Biochemist: The target is NADH-quinone oxidoreductase subunit 2 from Clostridia, possibly just one domain.

Target sequence: MDELERERKSEEILAYYGGMDNRGGQELIVALLRELQDIYGCITAGVIERAAAVTGVKPSFIRALVRMYPTLKEAAFLHDIVVCMGKACADQGGRDILSFLQKVLKVRRNGISRDGKVRVRTQSCLKHCGTAPNLLIDGKLYTGVDEEMLTGVLKNQFHLGL

Starting minibinder: GFEELYKVDFIVKYSDDLEDQKIALKKLIKYYNDNKDYYEKYASEEDVSYLHESYYFNRNMLLDLIEDLENQ

Structural biologist: All structures and binding effects here are computed, not measured.

Biochemist: Would a binder with Ser15Ala, Leu65Ile and Asn71Gln bind better or worse than the starting design?

Structural biologist: Far worse, in the prediction. The binder's loop residue Ser15 makes a backbone hydrogen bond to target Lys58, while Leu65, on helix 3, rests against target Lys58 and Ser60. Asn71 has no steady partner. The mutant cannot be placed reliably, and no single mutation can be blamed.

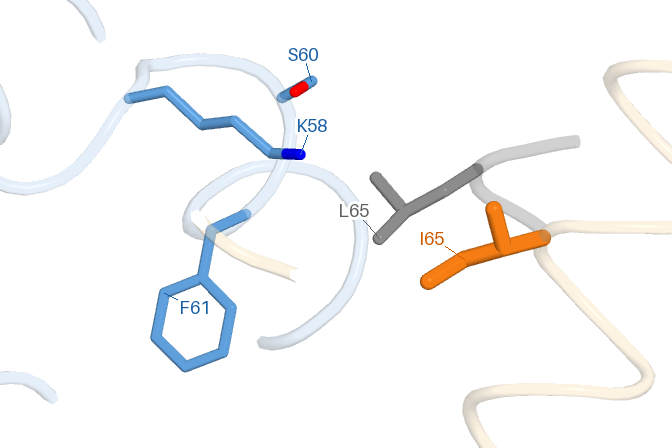
Leu65Ile overlaid near target Lys58, Ser60 and Phe61, with old side chains gray, new ones orange and target residues blue. Here and below, any dashes link polar atoms that lie close in one sampled model; the discussion ignores those that don't recur across predictions.

Biochemist: What happens to binding with Val12Ala and Glu67Lys?

Structural biologist: It likely drops sharply, with no dependable pose. Val12, on helix 1, touches target Phe61 and hydrogen-bonds through the backbone to target Lys58. Glu67 pairs with target Arg109. Alanine offers less nonpolar surface, and lysine could repel the arginine.

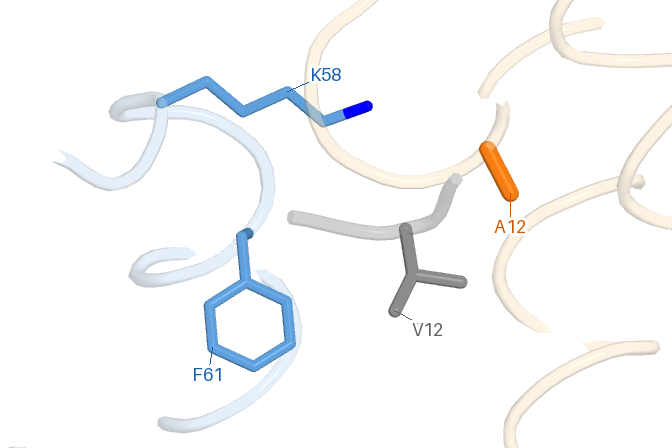
Val12Ala overlaid near target Lys58 and Phe61.

Biochemist: Is the binder worse after Asp68Glu alone?

Structural biologist: Yes, it is predicted to bind worse. Asp68, on helix 3, forms a salt bridge with target Arg67. Glutamate keeps the charge but reaches farther, perhaps upsetting that pairing, though the mutant's placement is too uncertain to tell.

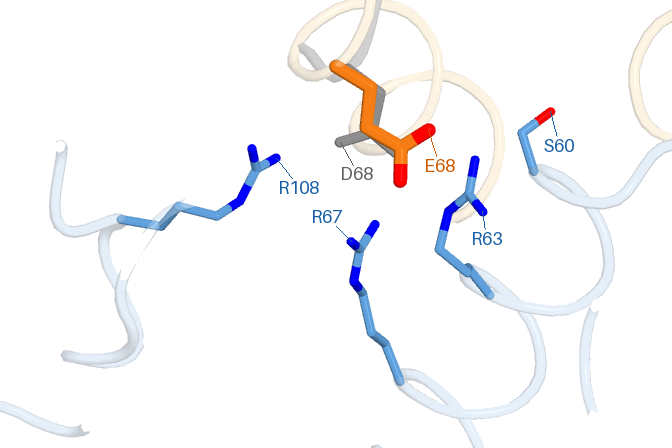
Asp68Glu overlaid near target Arg63 and Arg67.

Biochemist: Would Met61Glu with Leu65Ser bind better or worse?

Structural biologist: Worse, by prediction, and without a clear pose. The binder's Met61 lies on a nonpolar patch formed by target Phe61, Ala64, Leu65 and Met68. Burying a charge there would be costly, and serine probably covers less of target Lys58 and Ser60 than leucine does.

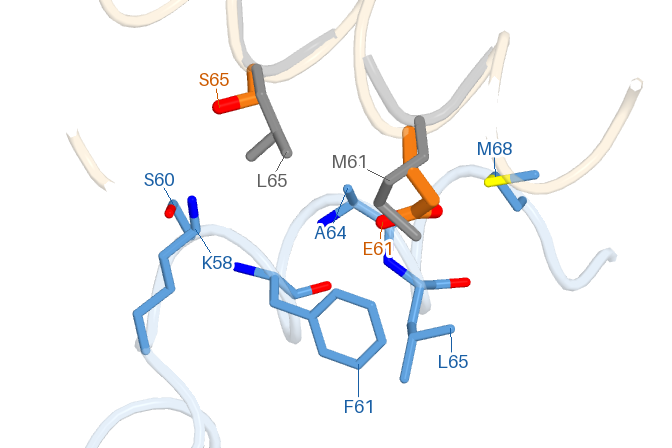
Met61Glu and Leu65Ser overlaid near target Lys58, Ser60, Phe61 and Met68.

Biochemist: What do Ser15Gly, Phe57Ala and Met61Glu do to binding?

Structural biologist: It likely falls steeply, and no convincing complex emerges. Phe57, on helix 3, nestles against target Gln26, Leu65 and Met68. Removing its ring while charging position 61 plausibly spoils the nonpolar interface, and glycine may loosen the loop beside target Lys58.

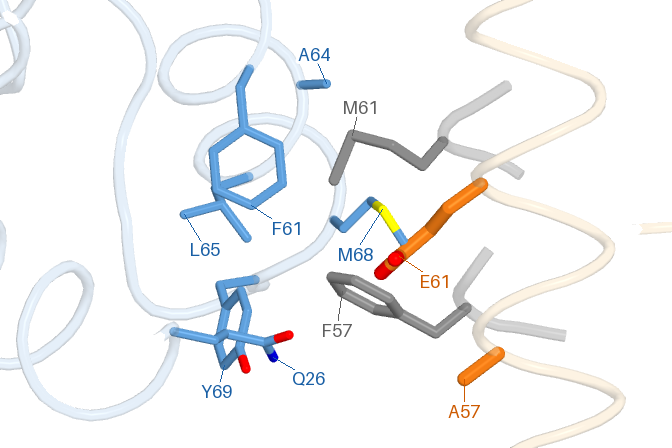
Met61Glu and Phe57Ala overlaid near target Gln26, Phe61, Leu65 and Met68.

Biochemist: Is the binder worse after Ala43Glu, Met61Ile and Asp68Glu?

Structural biologist: No, it is predicted to bind better, and becomes the current lead. Ile61 stays against target Phe61, Ala64 and Met68, leaving target Leu65. Glu68 pairs with target Arg63 instead of Arg67, while loop position 43 still has no steady partner. The binder's Tyr14, Phe57 and Asn60 gain contact with target Gly56, Tyr69 and Met68 respectively, though Val12 loses its hydrogen bond. Asp68Glu hurt alone, so context matters. The stiffer isoleucine may help, but it isn't isolated.

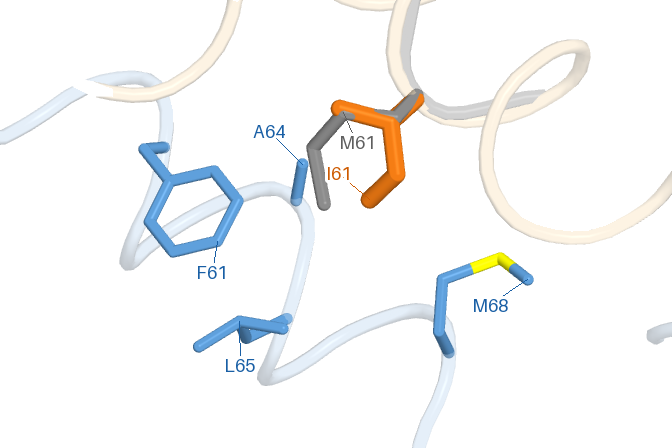
Met61Ile overlaid near target Phe61, Ala64, Leu65 and Met68.

Biochemist: Would adding His52Phe and Leu69Lys make it bind better or worse?

Structural biologist: Worse than the current lead, computationally. Neither helix 3 position steadily touches the target, before or after. Elsewhere, the binder's Ser15 and Leu65 lose target Lys58, and Glu67 loses its bridge to target Arg109. New bridges, from Asp16 to target Lys58 and Glu68 to target Arg67, apparently don't compensate. The effect seems indirect.

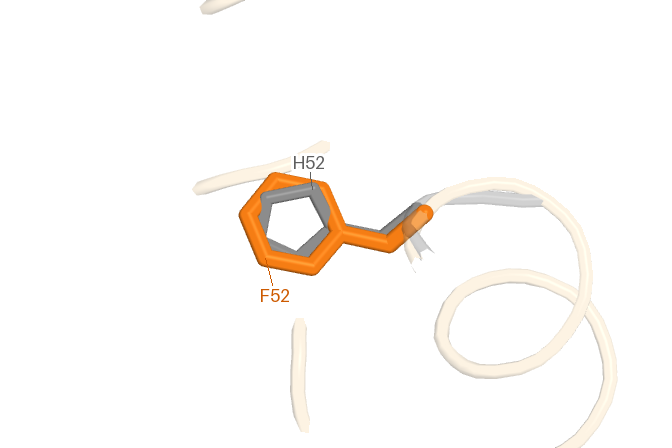
His52Phe overlaid, with no target residue close enough to draw.

Biochemist: What happens with Lys13Tyr, Leu63Met and Glu67Asp?

Structural biologist: Binding likely drops a long way, leaving no trustworthy pose. Lys13, on helix 1, hydrogen-bonds to the backbone of target Gly24, lies along target Val57 and Phe61, and pairs backbone to backbone with target Lys58. A rigid ring may not mimic that flexible, amine-tipped chain. Aspartate might also fall short of target Arg109, while Leu63 has no steady contact.

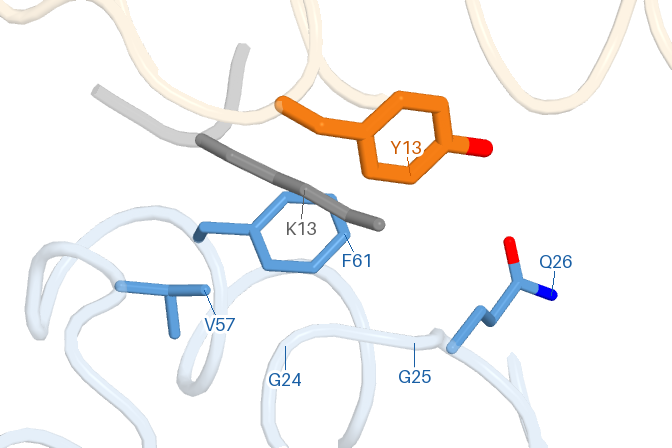
Lys13Tyr overlaid near target Gly24, Val57 and Phe61.

Biochemist: Is the binder worse after Ile61Ser and Glu67Pro?

Structural biologist: Yes, far worse in the prediction, with its placement unresolved. Serine is small and polar for the patch around target Phe61 and Met68. Proline removes the charge facing target Arg109 and may bend helix 3.

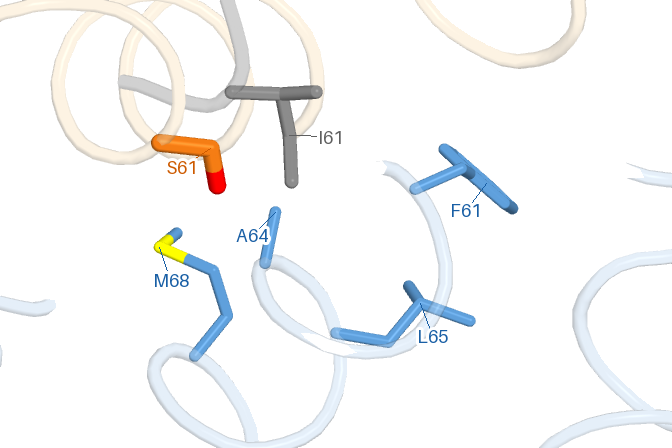
Ile61Ser overlaid near target Phe61, Ala64 and Met68.

Biochemist: Would Val12Tyr with Glu40Asn bind better or worse?

Structural biologist: The model says much worse, and settles on no pose. Tyrosine may be too bulky where valine meets target Phe61, but the change at Glu40, which leans from helix 2 onto target Lys87, could also matter.

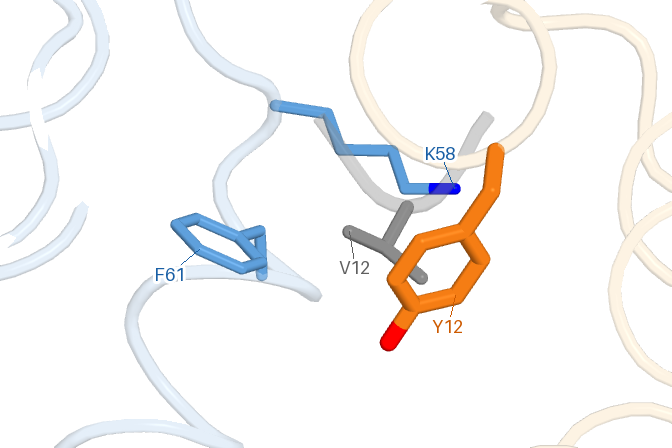
Val12Tyr overlaid near target Lys58 and Phe61.

Biochemist: What becomes of binding with Glu53Thr, Asn60Leu and Ile61Trp?

Structural biologist: It likely falls heavily. Glu53 only grazes target Ser124 and Cys125, whereas Asn60 and Ile61 both touch target Met68. Tryptophan may overcrowd the nonpolar patch, though without a reliable pose that remains a guess.

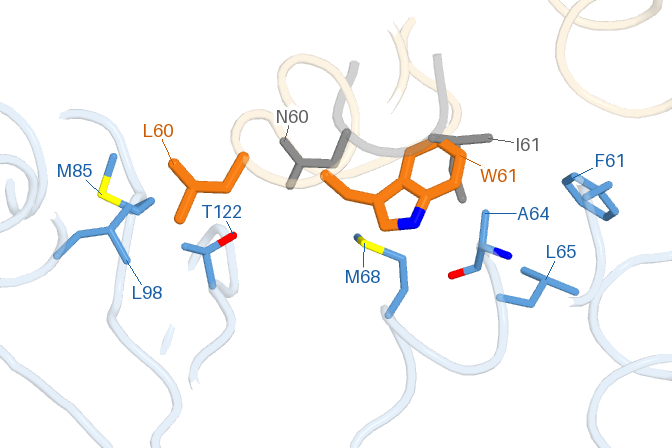
Ile61Trp and Asn60Leu overlaid near target Phe61, Ala64 and Met68.

Biochemist: Is the binder worse after Asp64Leu?

Structural biologist: No, predicted binding improves, and this mutant becomes the current lead. Asp64, on helix 3, bridges to target Arg67 and Arg109. Leucine instead settles against target Ala64, Arg67 and Met68, and the binder's Glu67 also loses its bridge to target Arg109. Extending the nonpolar contact seems worth more than those charge pairs, which water can compete for.

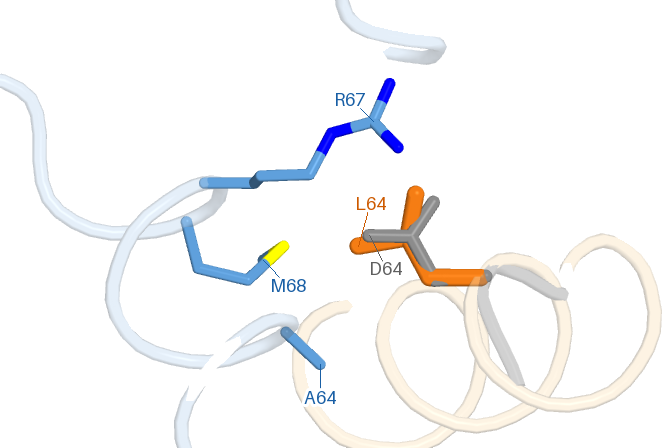
Asp64Leu overlaid near target Ala64, Arg67 and Met68.

Biochemist: Would Lys13Leu with Leu64Met bind better or worse?

Structural biologist: Far worse than the current lead, by prediction, with no credible pose. Leucine has no amine for hydrogen bonding to target Gly24, and the more flexible methionine may sit less snugly by target Ala64 and Met68. Either could contribute.

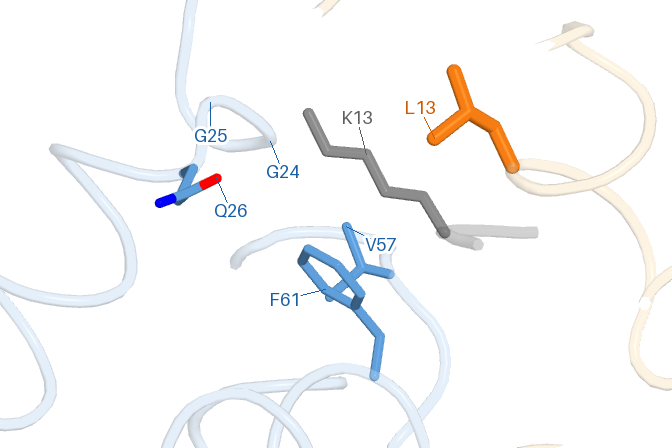
Lys13Leu overlaid near target Gly24, Val57 and Phe61.

Biochemist: What happens with Ile11Glu, Asn60Ser and Leu64Met?

Structural biologist: Binding likely drops sharply. Yet position 11, on helix 1, keeps its backbone hydrogen bond to target Lys58, Ser60 still touches target Met68, and Met64 keeps leucine's partners. The contacts don't explain this loss.

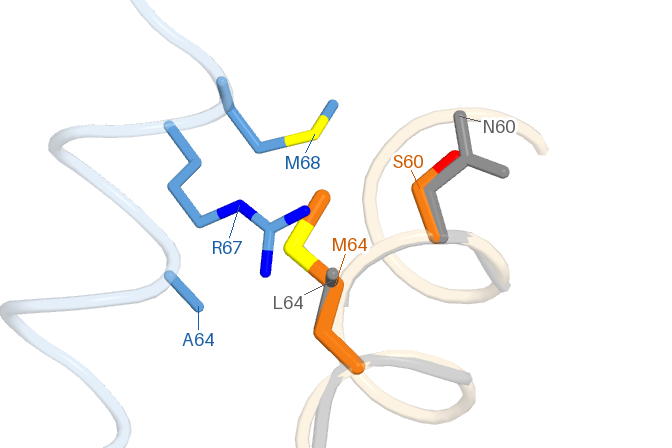
Leu64Met and Asn60Ser overlaid near target Ala64, Arg67 and Met68.

Biochemist: Is the binder worse after Val12Leu?

Structural biologist: No, it is expected to bind about the same, so the current lead keeps valine. Leucine still touches target Phe61 and restores the backbone bond to target Lys58, while Ile61 reaches target Leu65. A slightly larger aliphatic group seems tolerated without benefit.

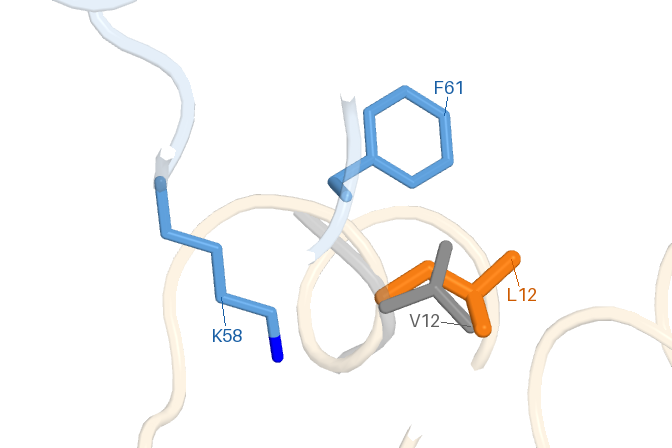
Val12Leu near target Lys58 and Phe61.

Biochemist: Would Lys13Tyr, Ile61Phe and Glu68His together bind better or worse?

Structural biologist: Much worse, the prediction says, and the pose is undetermined. The mutant gives up the amine near target Gly24, puts a ring on the patch around target Phe61, and removes the acid paired with target Arg63. Their separate costs are unknown.

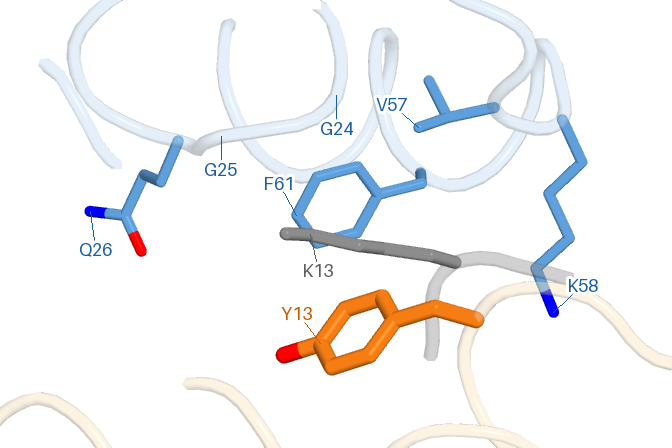
Lys13Tyr overlaid near target Gly24, Val57, Lys58 and Phe61.

Biochemist: What do Val12Ala and Phe57Met do to binding?

Structural biologist: It likely goes down. Ala12 still touches target Phe61. Met57 keeps target Met68 and Tyr69 but loses target Gln26 and Leu65, suggesting the broad ring fills this site better. The binder's Ile61 and Leu65 also slip off target Ala64 and Lys58 respectively, although Glu67 gains a bridge to target Arg67.

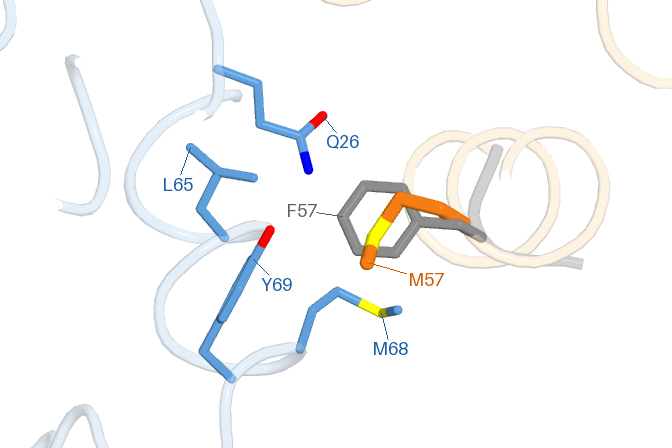
Phe57Met near target Gln26, Leu65, Met68 and Tyr69.

Biochemist: Is the binder worse after Glu4Ile and Glu45Pro?

Structural biologist: No, it is predicted to bind better, and both mutations enter the current lead. Neither position has a steady target contact before or after, so the interface doesn't explain the gain. Proline near the start of helix 3 might steady the fold, but its effect can't be separated from that of isoleucine in helix 1.

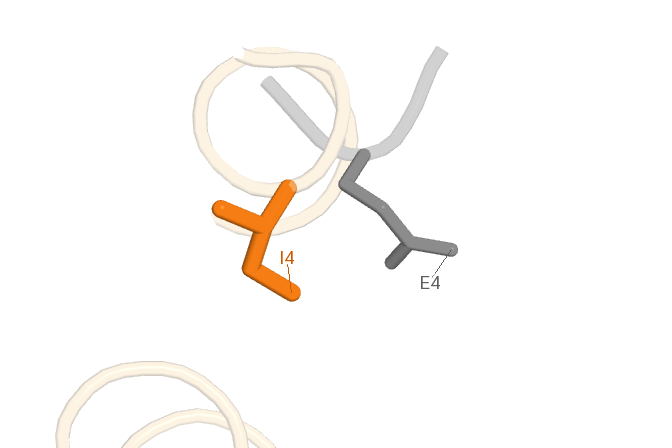
Glu4Ile, with no target residue close enough to draw.

Biochemist: Would Leu65Phe bind better or worse?

Structural biologist: Worse, according to the model. The ring retains target Lys58 and Ser60 and adds target Phe61 and Ala64, while Tyr14 picks up target Gly56. However, the binder's Leu64 loses target Met68. The extra bulk may nudge helix 3 out of its best fit.

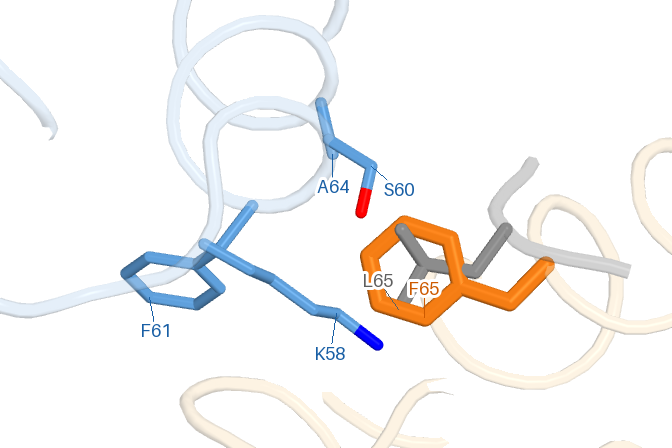
Leu65Phe near target Lys58, Ser60, Phe61 and Ala64.

Biochemist: Which design is best overall?

Structural biologist: The one carrying Glu4Ile, Ala43Glu, Glu45Pro, Met61Ile, Asp64Leu and Asp68Glu. It is predicted to bind far better than the starting design, with a confidently modelled interface.

Final sequence: GFEILYKVDFIVKYSDDLEDQKIALKKLIKYYNDNKDYYEKYESPEDVSYLHESYYFNRNILLLLIEELENQ

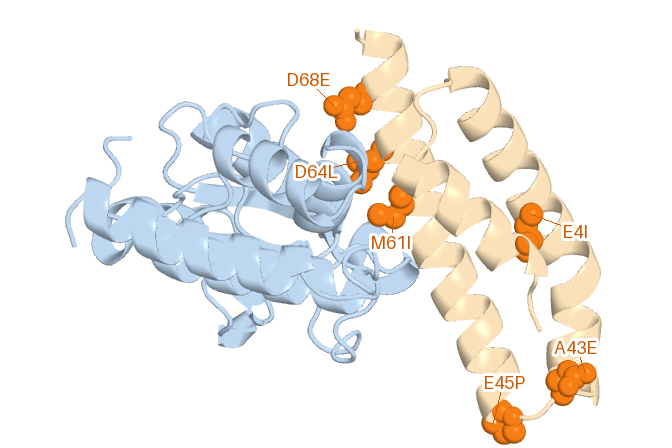
The whole final complex, with the target pale blue, the binder pale orange and side chains that differ from the start as orange spheres.

Biochemist: So what does this target want from a binder?

Structural biologist: The predictions favor well-fitted nonpolar side chains on helix 3, covering target Phe61, Ala64, Leu65 and Met68. That means an aromatic ring at binder position 57, isoleucine at 61, and leucine rather than aspartate at 64. Beside them, leucine at 65 suits target Lys58 and Ser60, Asn60 touches target Met68, and Glu68 pairs with target Arg63, although glutamate there was unfavorable on its own.

Binder residues 12 to 15 hold the target's loop at Val57 and Lys58, partly through backbone hydrogen bonds. The predictions favor valine or leucine at 12, and lysine at 13, reaching target Gly24.

They argue against phenylalanine at 65. More tentatively, since these mutations came in combinations, they argue against replacing Lys13, shrinking Phe57, polar or aromatic residues at 61, methionine at 64, and proline at 67. Extra contacts and salt bridges alone don't ensure better predicted binding.